Researcher: The target is a bacterial DNA alkylation repair enzyme: MAHLTARMTNALKYFSIEDSEVTSAERLAIEIERKYSSRILGEVLQNIYVRYNDYPNMLIGICKSIGYFELNDVMPWGPTMLVGLLSHKNESVKEYAVAIVENWADVDLLPLLKNLDCASVWLKEYIQDVVSYLEECNVLRKEII

The starting antibody Fv, numbered sequentially along each chain, is: VH: QVQLVQSGAEVKKPGSSVKVSCKASGGTFGRYRISWVRQAPGQGLEWMGWIMIIFGKANYAQKFQGRVIITADESSNTAYMELNSLKSEDTAVYYCAKRPDYGEDGDESYSYFALGIWGQGTMVTVSS VL: DIVLTQTPLSLPVSLGDQASISCRSSQSVEELYGFGVLHWYLQKPGQSPKLLIYKVSNRASGVPDRFSGSGSGTDFTLKISRVEAEDLGVYFCSQYEDKFRYTFGAGTKLELK

Modelled complex:
Amino acid sequence: MAHLTARMTNALKYFSIEDSEVTSAERLAIEIERKYSSRILGEVLQNIYVRYNDYPNMLIGICKSIGYFELNDVMPWGPTMLVGLLSHKNESVKEYAVAIVENWADVDLLPLLKNLDCASVWLKEYIQDVVSYLEECNVLRKEII
Amino acid sequence: QVQLVQSGAEVKKPGSSVKVSCKASGGTFGRYRISWVRQAPGQGLEWMGWIMIIFGKANYAQKFQGRVIITADESSNTAYMELNSLKSEDTAVYYCAKRPDYGEDGDESYSYFALGIWGQGTMVTVSS
Amino acid sequence: DIVLTQTPLSLPVSLGDQASISCRSSQSVEELYGFGVLHWYLQKPGQSPKLLIYKVSNRASGVPDRFSGSGSGTDFTLKISRVEAEDLGVYFCSQYEDKFRYTFGAGTKLELK
């Protein structure tokens, strides 16, 4: 546990958001999930989230690592972390968290978007777009049993 | 205003591969869902797949599963579509497209599912 | 998969005519969703498709008010009150499918008699 957390912390400290490929942090997250479990990955990421909450670039790296996975693969810890990321004071962290919701496209996430405080007009508009998207998906999802 | 600019026309032999690029410029980074749609000469539109550039994660139409690879480069805001094992029936114009930008007129209501911005198209000709 | 059936496939007109194009969906998305997700595109000769109407009846930015969309259930209609030369081309309806897929109708060619 502590050694995985240290490896993941180092990967998050030194990744570039500008990389177009899977980052070293994303590769390590995949390795941890595959080799150990989703639960272990969740514990690692939650420990880093708590300790480095004032480091927006590390939280953005966590968002990209979580967003790689499907929602079902990161239940139940994924949505729990997402609540914290969406509520974060840094607007870039919020933006990446909203992008996770957009990528997962699960109607059950809709409540997470409805009470967000954000100062930026562009982020408010982005959230409104994702809400509309989830509402359209919700209707489509209800047809699929 | 956001523009989607695609790579140039290509002539390919059967059995080869083609990779078409689509660069988004003038808009917000990384939030784009880029769809790929093709049109054979004199035919209708056929959706191939899509990617969210920010996560580099693609979904494919069943018809193209296993032959198409859609990738992205977030730093350059570029999506790529690679089609393998080309056949003559793959001769088509290949388009990238995305939803309209948000934050325009206050009176407009956009659908996430509308494809409001289209690239200029890339003609791919597969001939023996 | 949703199938979109457009009629007619070819619509010869004179300038100034009214035109009506039909799109029928194999599944009623509106009955399930409480709103439509059907869109209309115009592709002029030699050009990329352009969004014309979104969510059944809303005109995209810059689209003249002579274009109107309507419909519910499985039956949708695009109307042009007075056809102009720049309206000639192929009209496609489109609908979102499950799992982020788009389905297009086969198209309706609006052309001069």
């Amino acid at each position: 546990m502590a050694h995985l957390t240290a490896r993941m912390t180092n990967a998050l400290k030194y990744f570039s958001i500008e990389d177009s490929e899977v980052t070293s942090a994303e590769r390590l997250a995949i390795e941890i999930e595959r080799k150990y479990s989703s639960r272990i990955l969740g514990e690692v990421l939650q420990n880093i989230y708590v300790r480095y909450n004032d480091y927006p670039n590390m939280l953005i790296g966590i968002c990209k690592s979580i967003g790689y996975f499907e929602l079902n693969d990161v239940m139940p810890w994924g949505p729990t972390m997402l609540v914290g990321l969406l509520s974060h004071k840094n607007e870039s962290v919020k933006e990446y968290a909203v992008a996770i919701v957009e990528n997962w496209a699960d109607v059950d996430l809709l409540p997470l978007l409805k009470n967000l405080d954000c100062a930026s007009v562009w982020l408010k508009e982005y959230i409104q777009d994702v809400v509309s998207y989830l509402e359209e998906c919700n209707v489509l999802r209800k047809e699929i049993i | 205003q956001v523009q989607l600019v695609q790579s140039g026309a290509e002539v390919k032999k059967p059995g080869s591969s083609v990779k078409v690029s689509c660069k988004a410029s003038g808009g917000t980074f990384g939030r784009y869902r880029i769809s790929w749609v093709r049109q054979a000469p004199g035919q209708g539109l056929e959706w191939m797949g899509w990617i969210m550039i920010i996560f580099g994660k693609a979904n494919y139409a069943q018809k193209f599963q296993g032959r198409v690879i859609i990738t992205a480069d977030e730093s350059s805001n570029t999506a790529y579509m690679e089609l393998n094992s080309l056949k003559s029936e793959d001769t088509a114009v290949y388009y990238c497209a995305k939803r309209p930008d948000y934050g325009e007129d206050g009176d407009e209501s956009y659908s996430y599912f509308a494809l409001g911005i289209w690239g200029q198209g890339t003609m791919v000709t597969v001939s023996s | 998969d949703i199938v979109l059936t457009q009629t007619p496939l070819s619509l010869p007109v004179s300038l100034g005519d009214q035109a009506s194009i039909s799109c029928r969906s194999s599944q009623s998305v509106e009955e399930l969703y409480g709103f439509g997700v059907l869109h209309w595109y115009l592709q002029k000769p030699g050009q990329s498709p352009k969004l014309l109407i979104y969510k059944v009846s809303n005109r995209a930015s810059g689209v003249p008010d002579r274009f109107s969309g309507s419909g519910s259930g499985t039956d949708f209609t695009l109307k042009i009150s007075r056809v102009e030369a720049e309206d000639l081309g192929v009209y496609f309806c489109s609908q979102y499918e499950d799992k982020f897929r788009y389905t297009f109708g086969a198209g309706t060619k609006l052309e001069l008699k």

Modeller: All structures and outcomes here are model predictions, and none has been tested experimentally.

Researcher: Does heavy-chain F113S + light-chain V37Y reduce binding to the target?

Modeller: Yes, predicted binding falls, so the starting design remains the template, our best so far. F113 in CDR-H3 packs against target Y133 and E136, while V37 in CDR-L1 only grazes E136. The mutant cannot be placed reliably, so its contacts don't reveal which swap is responsible.

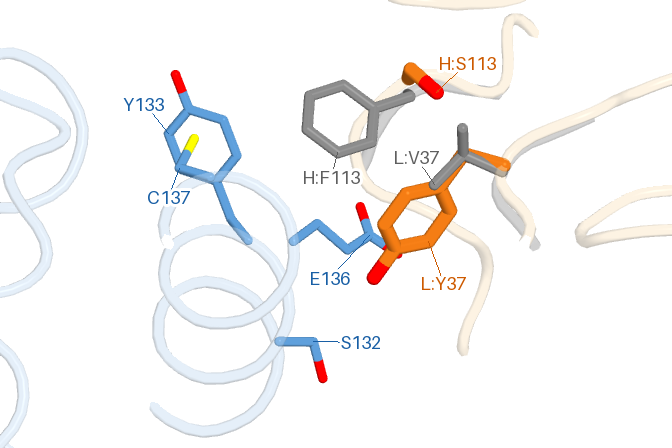
Heavy-chain F113S + light-chain V37Y overlaid on the earlier pose near target Y133 and E136, with old side chains gray, new ones orange and target residues blue. The close-ups each come from a single predicted structure, whose polar contacts are dashed; the text goes by what most predictions agree on, which may be fewer bonds.

Researcher: Is binding preserved with heavy-chain F113S alone?

Modeller: No, it's predicted to drop, and the template stays. Serine loses target Y133 and just brushes E136. It is probably too small and polar to replace a ring lying against that helix.

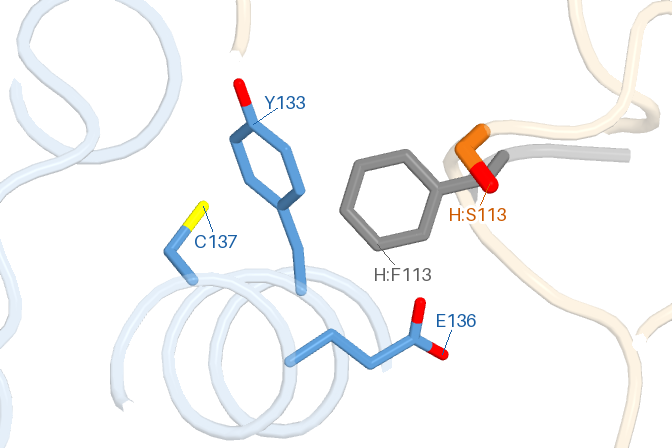
Heavy-chain F113S beside target Y133, E136 and C137.

Researcher: Is heavy-chain F55P a stronger binder than the template, or a weaker one?

Modeller: A far weaker one in the predictions, so it is dropped. F55 in CDR-H2 rests on target K64, G67, A99, I100 and N103, and with proline no dependable pose emerges. Proline likely fills less of that patch and may distort the loop.

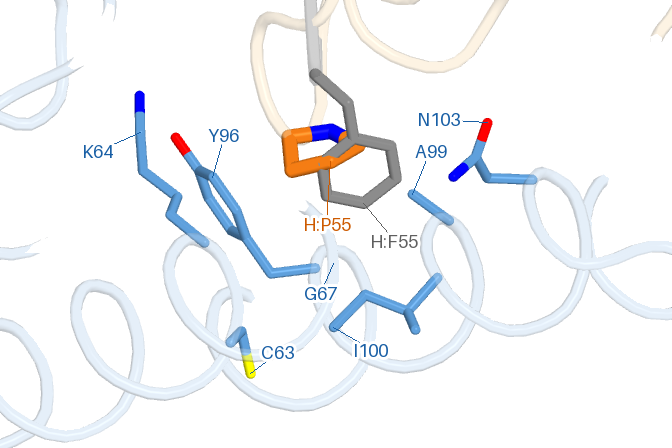
Heavy-chain F55P with target K64, G67, A99, I100 and N103.

Researcher: What is the expected outcome of heavy-chain K57L + F113N?

Modeller: Likely severely impaired, and neither swap is kept. Leucine cannot make the salt bridge from K57 in CDR-H2 to target E70, and asparagine lacks the ring that covers target Y133. Both losses could matter, but the mutant's pose is too uncertain to say more.

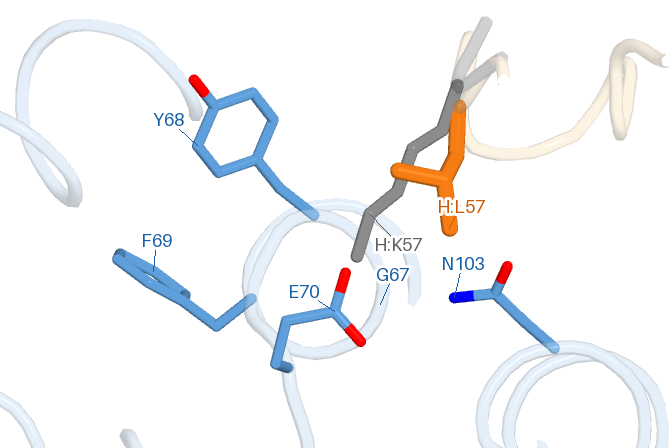
Heavy-chain K57L overlaid on the earlier pose near target E70 and N103.

Researcher: Does the heavy-chain F55L mutant lose affinity?

Modeller: No, it gains predicted affinity and becomes the template. Leucine keeps target A99, I100 and N103 while giving up K64 and G67. Heavy-chain R33 gains a salt bridge to target E102, and heavy-chain I54 and K57 add packing, though heavy-chain E74 loses its bridge to target K64. A smaller hydrophobic side chain may let the loop settle better.

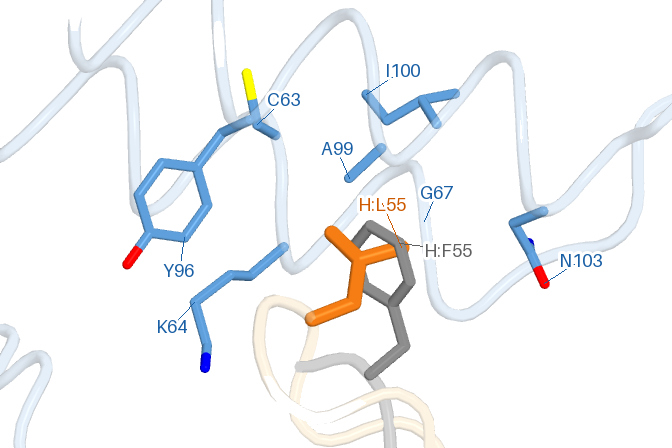
Heavy-chain F55L with target K64, A99, I100 and N103.

Researcher: Does heavy-chain R31H reduce binding?

Modeller: No, modelled binding increases, and the swap joins the template. In CDR-H1, arginine packs on target W122 and Y126 and pairs with E125. Histidine retains both aromatic contacts and trades the salt bridge for a hydrogen bond to target E95, while heavy-chain L55 reaches target K64. A compact polar ring seems to suit this aromatic spot with an acidic rim.

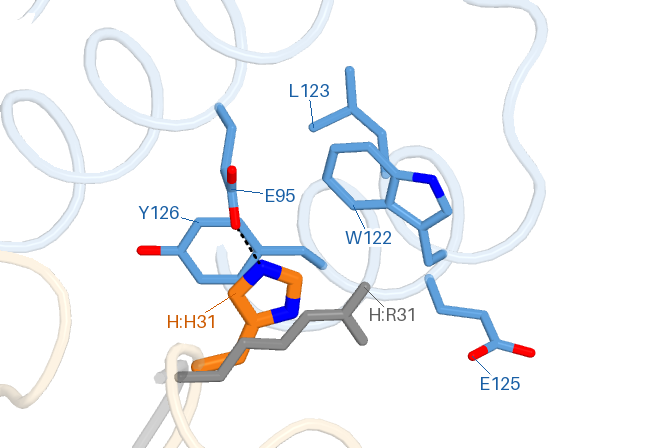
Heavy-chain R31H among target E95, W122, E125 and Y126.

Researcher: Is binding preserved in heavy-chain I54V + Y102W?

Modeller: No, computed binding is reduced, so the template is unchanged. In CDR-H2, valine keeps target Y96 and A99 but exchanges E95 for Y126. In CDR-H3, tyrosine lies against target Q128 and D129, whereas tryptophan finds no stable contact. That polar surface may not accommodate a larger ring, but the two effects can't be separated.

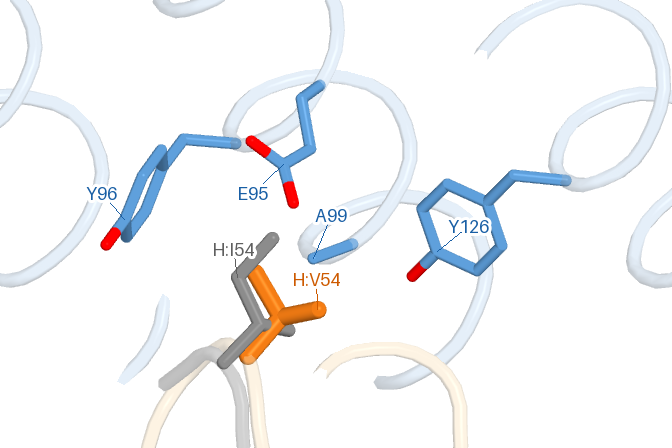
Heavy-chain I54V with target E95, Y96, A99 and Y126.

Researcher: Would heavy-chain T28I + M52F bind more strongly or more weakly?

Modeller: More strongly, by prediction, and both swaps carry forward. T28 in CDR-H1 has no lasting contact, while isoleucine lightly touches target W122. In CDR-H2, phenylalanine keeps methionine's contacts with target A99 and E102 and adds N103. Heavy-chain Y102 also reaches target S132. The extra packing apparently outweighs losses elsewhere, including the heavy-chain R33 salt bridge, though neither swap can be credited alone.

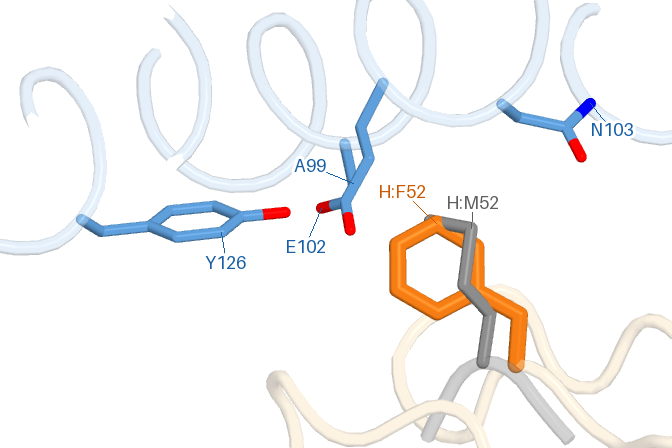
Heavy-chain M52F with target A99, E102 and N103.

Researcher: What should we expect from heavy-chain Y102K + E104S?

Modeller: Binding likely improves, making this the new template. Lysine keeps tyrosine's hydrogen bond to target S132 and adds a salt bridge to D129. Position 104, also in CDR-H3, has no consistent contact before or after. Both swaps make the loop less negative, which plausibly suits this acidic helix.

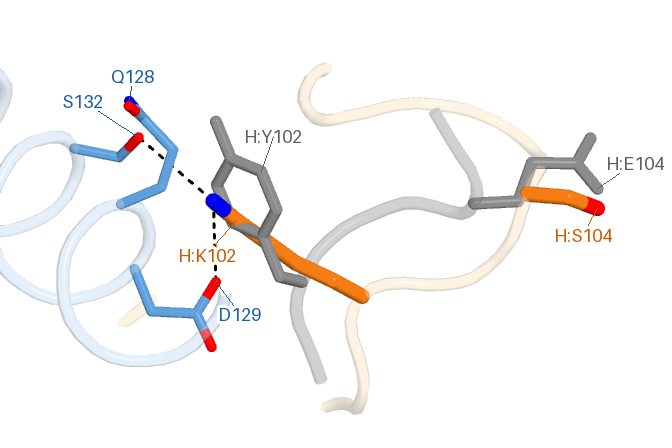
Heavy-chain Y102K + E104S near target Q128, D129 and S132.

Researcher: Does heavy-chain F52S + I54A lose affinity?

Modeller: Yes, a great deal of predicted affinity, so we keep the template. Serine gives up the packing on target A99, E102 and N103, and alanine only skims Y96 and A99. Heavy-chain H31 also loses its hydrogen bond to target E95. Shrinking both side chains probably leaves a gap that new contacts elsewhere cannot offset.

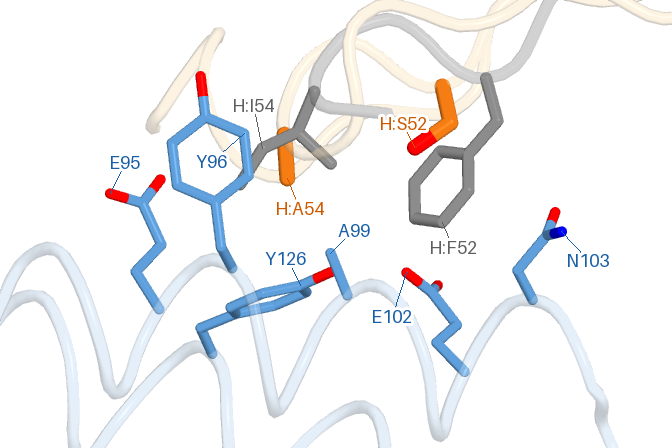
Heavy-chain F52S + I54A facing target Y96, A99, E102 and N103.

Researcher: Does heavy-chain G56S reduce binding?

Modeller: No, predicted binding holds about level, and the template keeps glycine. This CDR-H2 position goes from slight contact with target E21 to a hydrogen bond with K64. That bond may add little because both partners could equally bond to water.

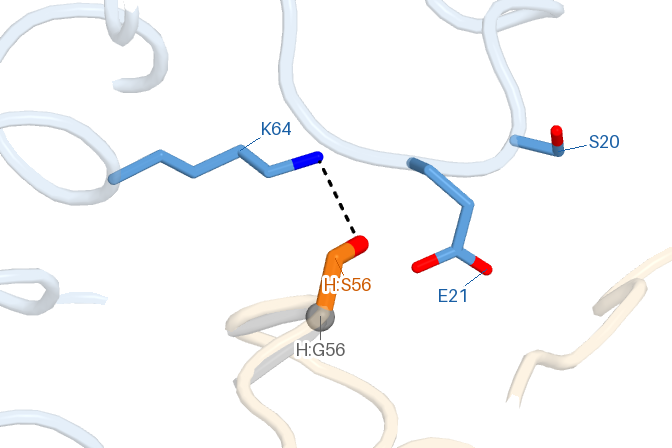
Heavy-chain G56S near target S20, E21 and K64.

Researcher: Is binding preserved with heavy-chain L55N?

Modeller: No, it's sharply reduced in the model, so leucine stays. Asparagine leaves target A99, I100 and N103 and merely grazes K64. The heavy-chain R33 salt bridge returns, but heavy-chain D101 comes close to the like-charged target D129. Since asparagine is about leucine's size, the patch appears to need hydrophobic character.

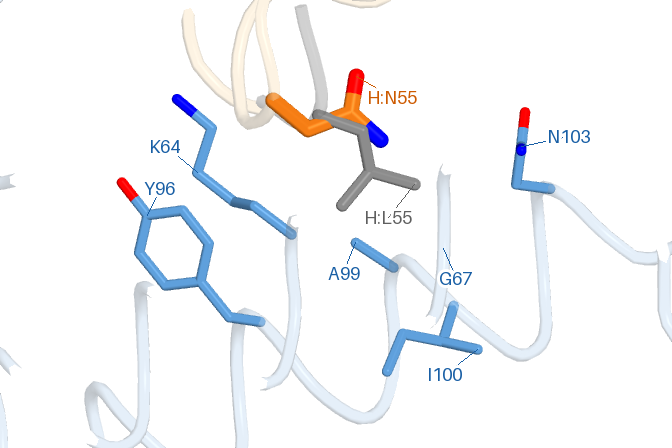
Heavy-chain L55N with target K64, A99, I100 and N103.

Researcher: Which describes heavy-chain I54W + light-chain F100W, stronger or weaker?

Modeller: Much weaker, as computed, and neither swap is retained. W54 loses target E95 but spreads to C63, K64 and I100, with a backbone hydrogen bond to K64. In CDR-L3, position 100 moves from target Y133 to E102. The pose shifts, and heavy-chain H31, F52 and L55 all give up some packing, suggesting that the added bulk displaces well-fitted neighbours.

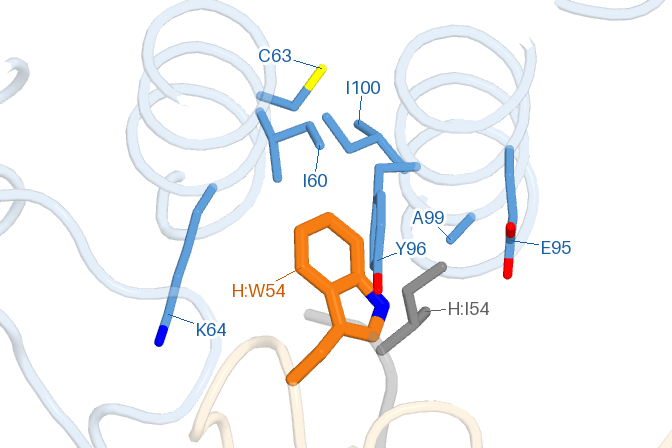
Heavy-chain I54W with target C63, K64, Y96, A99 and I100.

Researcher: How is heavy-chain Y112L expected to compare with the template?

Modeller: Likely impaired, so tyrosine remains. In CDR-H3, it spans target S132, Y133 and E136, while leucine reaches only Y133. New hydrogen bonds elsewhere apparently don't make up for the ring's broad coverage.

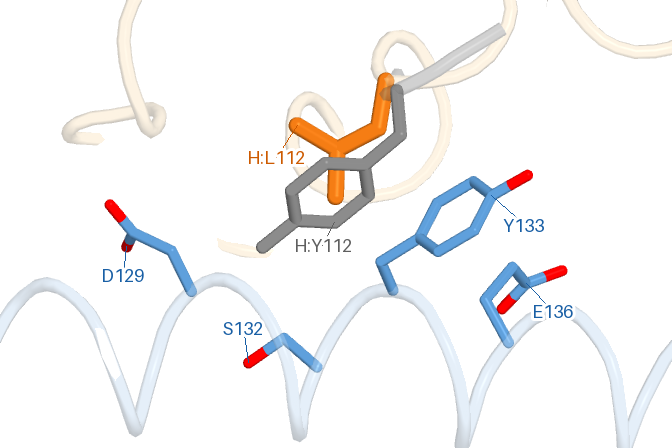
Heavy-chain Y112L beside target S132, Y133 and E136.

Researcher: Does the heavy-chain F52D + L55I mutant lose affinity?

Modeller: Yes, the predicted loss is large, and the template stands. Both positions leave the patch around target A99 as the antibody adopts a different pose. D52 hydrogen-bonds to target Y133, and I55 lands on C137, L140 and R141. Aspartate near target E102 could be repelled in the original pose, but isoleucine's different branching may contribute too.

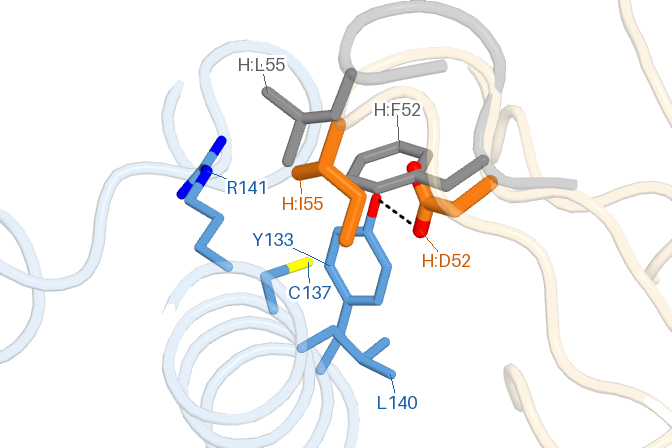
Heavy-chain F52D + L55I near target Y133, C137, L140 and R141, with the old binder overlaid on the new pose.

Researcher: Does heavy-chain F52Y + F113Y reduce binding?

Modeller: Yes, predicted binding falls steeply, and both phenylalanines stay. Y52 keeps its packing and adds hydrogen bonds to target E102 and Y126. Y113 hydrogen-bonds to target E136 but loses C137 and L140, and heavy-chain K57 loses its bond to the target G67 backbone. Burying hydroxyls may cost more than the new bonds repay, though the contacts don't fully explain so large a drop.

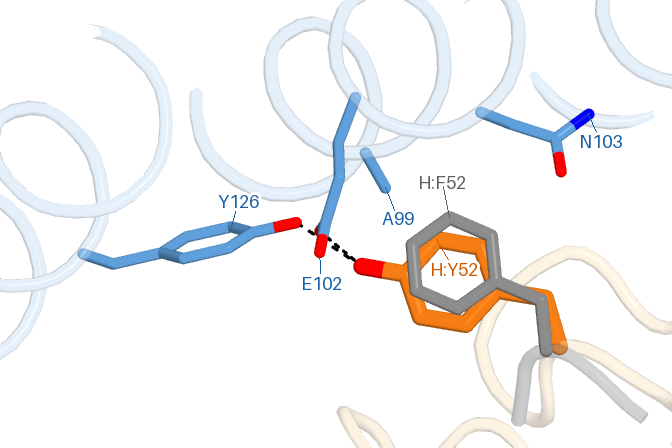
Heavy-chain F52Y with target A99, E102, N103 and Y126.

Researcher: Which design is best overall?

Modeller: The one with heavy-chain T28I + R31H + M52F + F55L + Y102K + E104S, which has a confidently modelled interface and is predicted to bind far better than the start: VH: QVQLVQSGAEVKKPGSSVKVSCKASGGIFGHYRISWVRQAPGQGLEWMGWIFIILGKANYAQKFQGRVIITADESSNTAYMELNSLKSEDTAVYYCAKRPDKGSDGDESYSYFALGIWGQGTMVTVSS VL: DIVLTQTPLSLPVSLGDQASISCRSSQSVEELYGFGVLHWYLQKPGQSPKLLIYKVSNRASGVPDRFSGSGSGTDFTLKISRVEAEDLGVYFCSQYEDKFRYTFGAGTKLELK

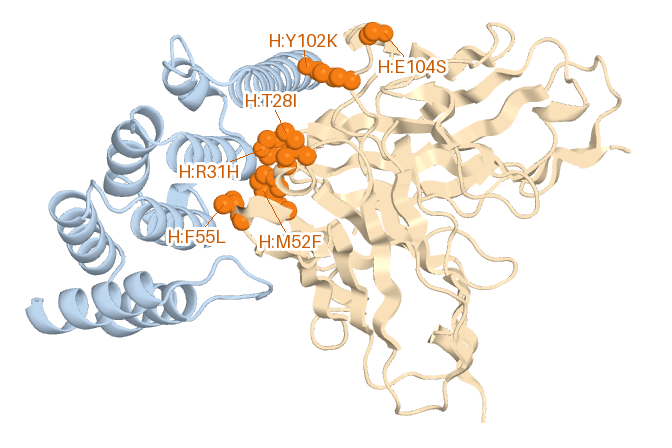
The final complex, with the target pale blue, the binder pale orange and the changed side chains as orange spheres.

Researcher: What does this target want from a binder?

Modeller: The predictions favor closely fitted hydrophobic side chains on two patches. Heavy-chain F52, I54 and L55 cover the one around target Y96, A99, I100 and N103, with leucine preferred to phenylalanine at 55. The other, from target Y133 to I144, takes aromatic rings from heavy-chain Y112 and F113 and light-chain F35 and F100.

Around these, they favor a compact polar ring at heavy-chain 31, against target E95, W122 and Y126, with I28 alongside. Positive charges complement the target's acids: heavy-chain K102 meets D129, heavy-chain K57 and light-chain K99 meet E70, and light-chain K55 meets E136.

On the heavy chain, they disfavor proline or asparagine at 55, serine at 113 and leucine at 112. Paired swaps also caution against shrinking 52 and 54, crowding 54 with tryptophan, or adding polar groups at 52. Extra hydrogen bonds are not expected to make up for lost packing.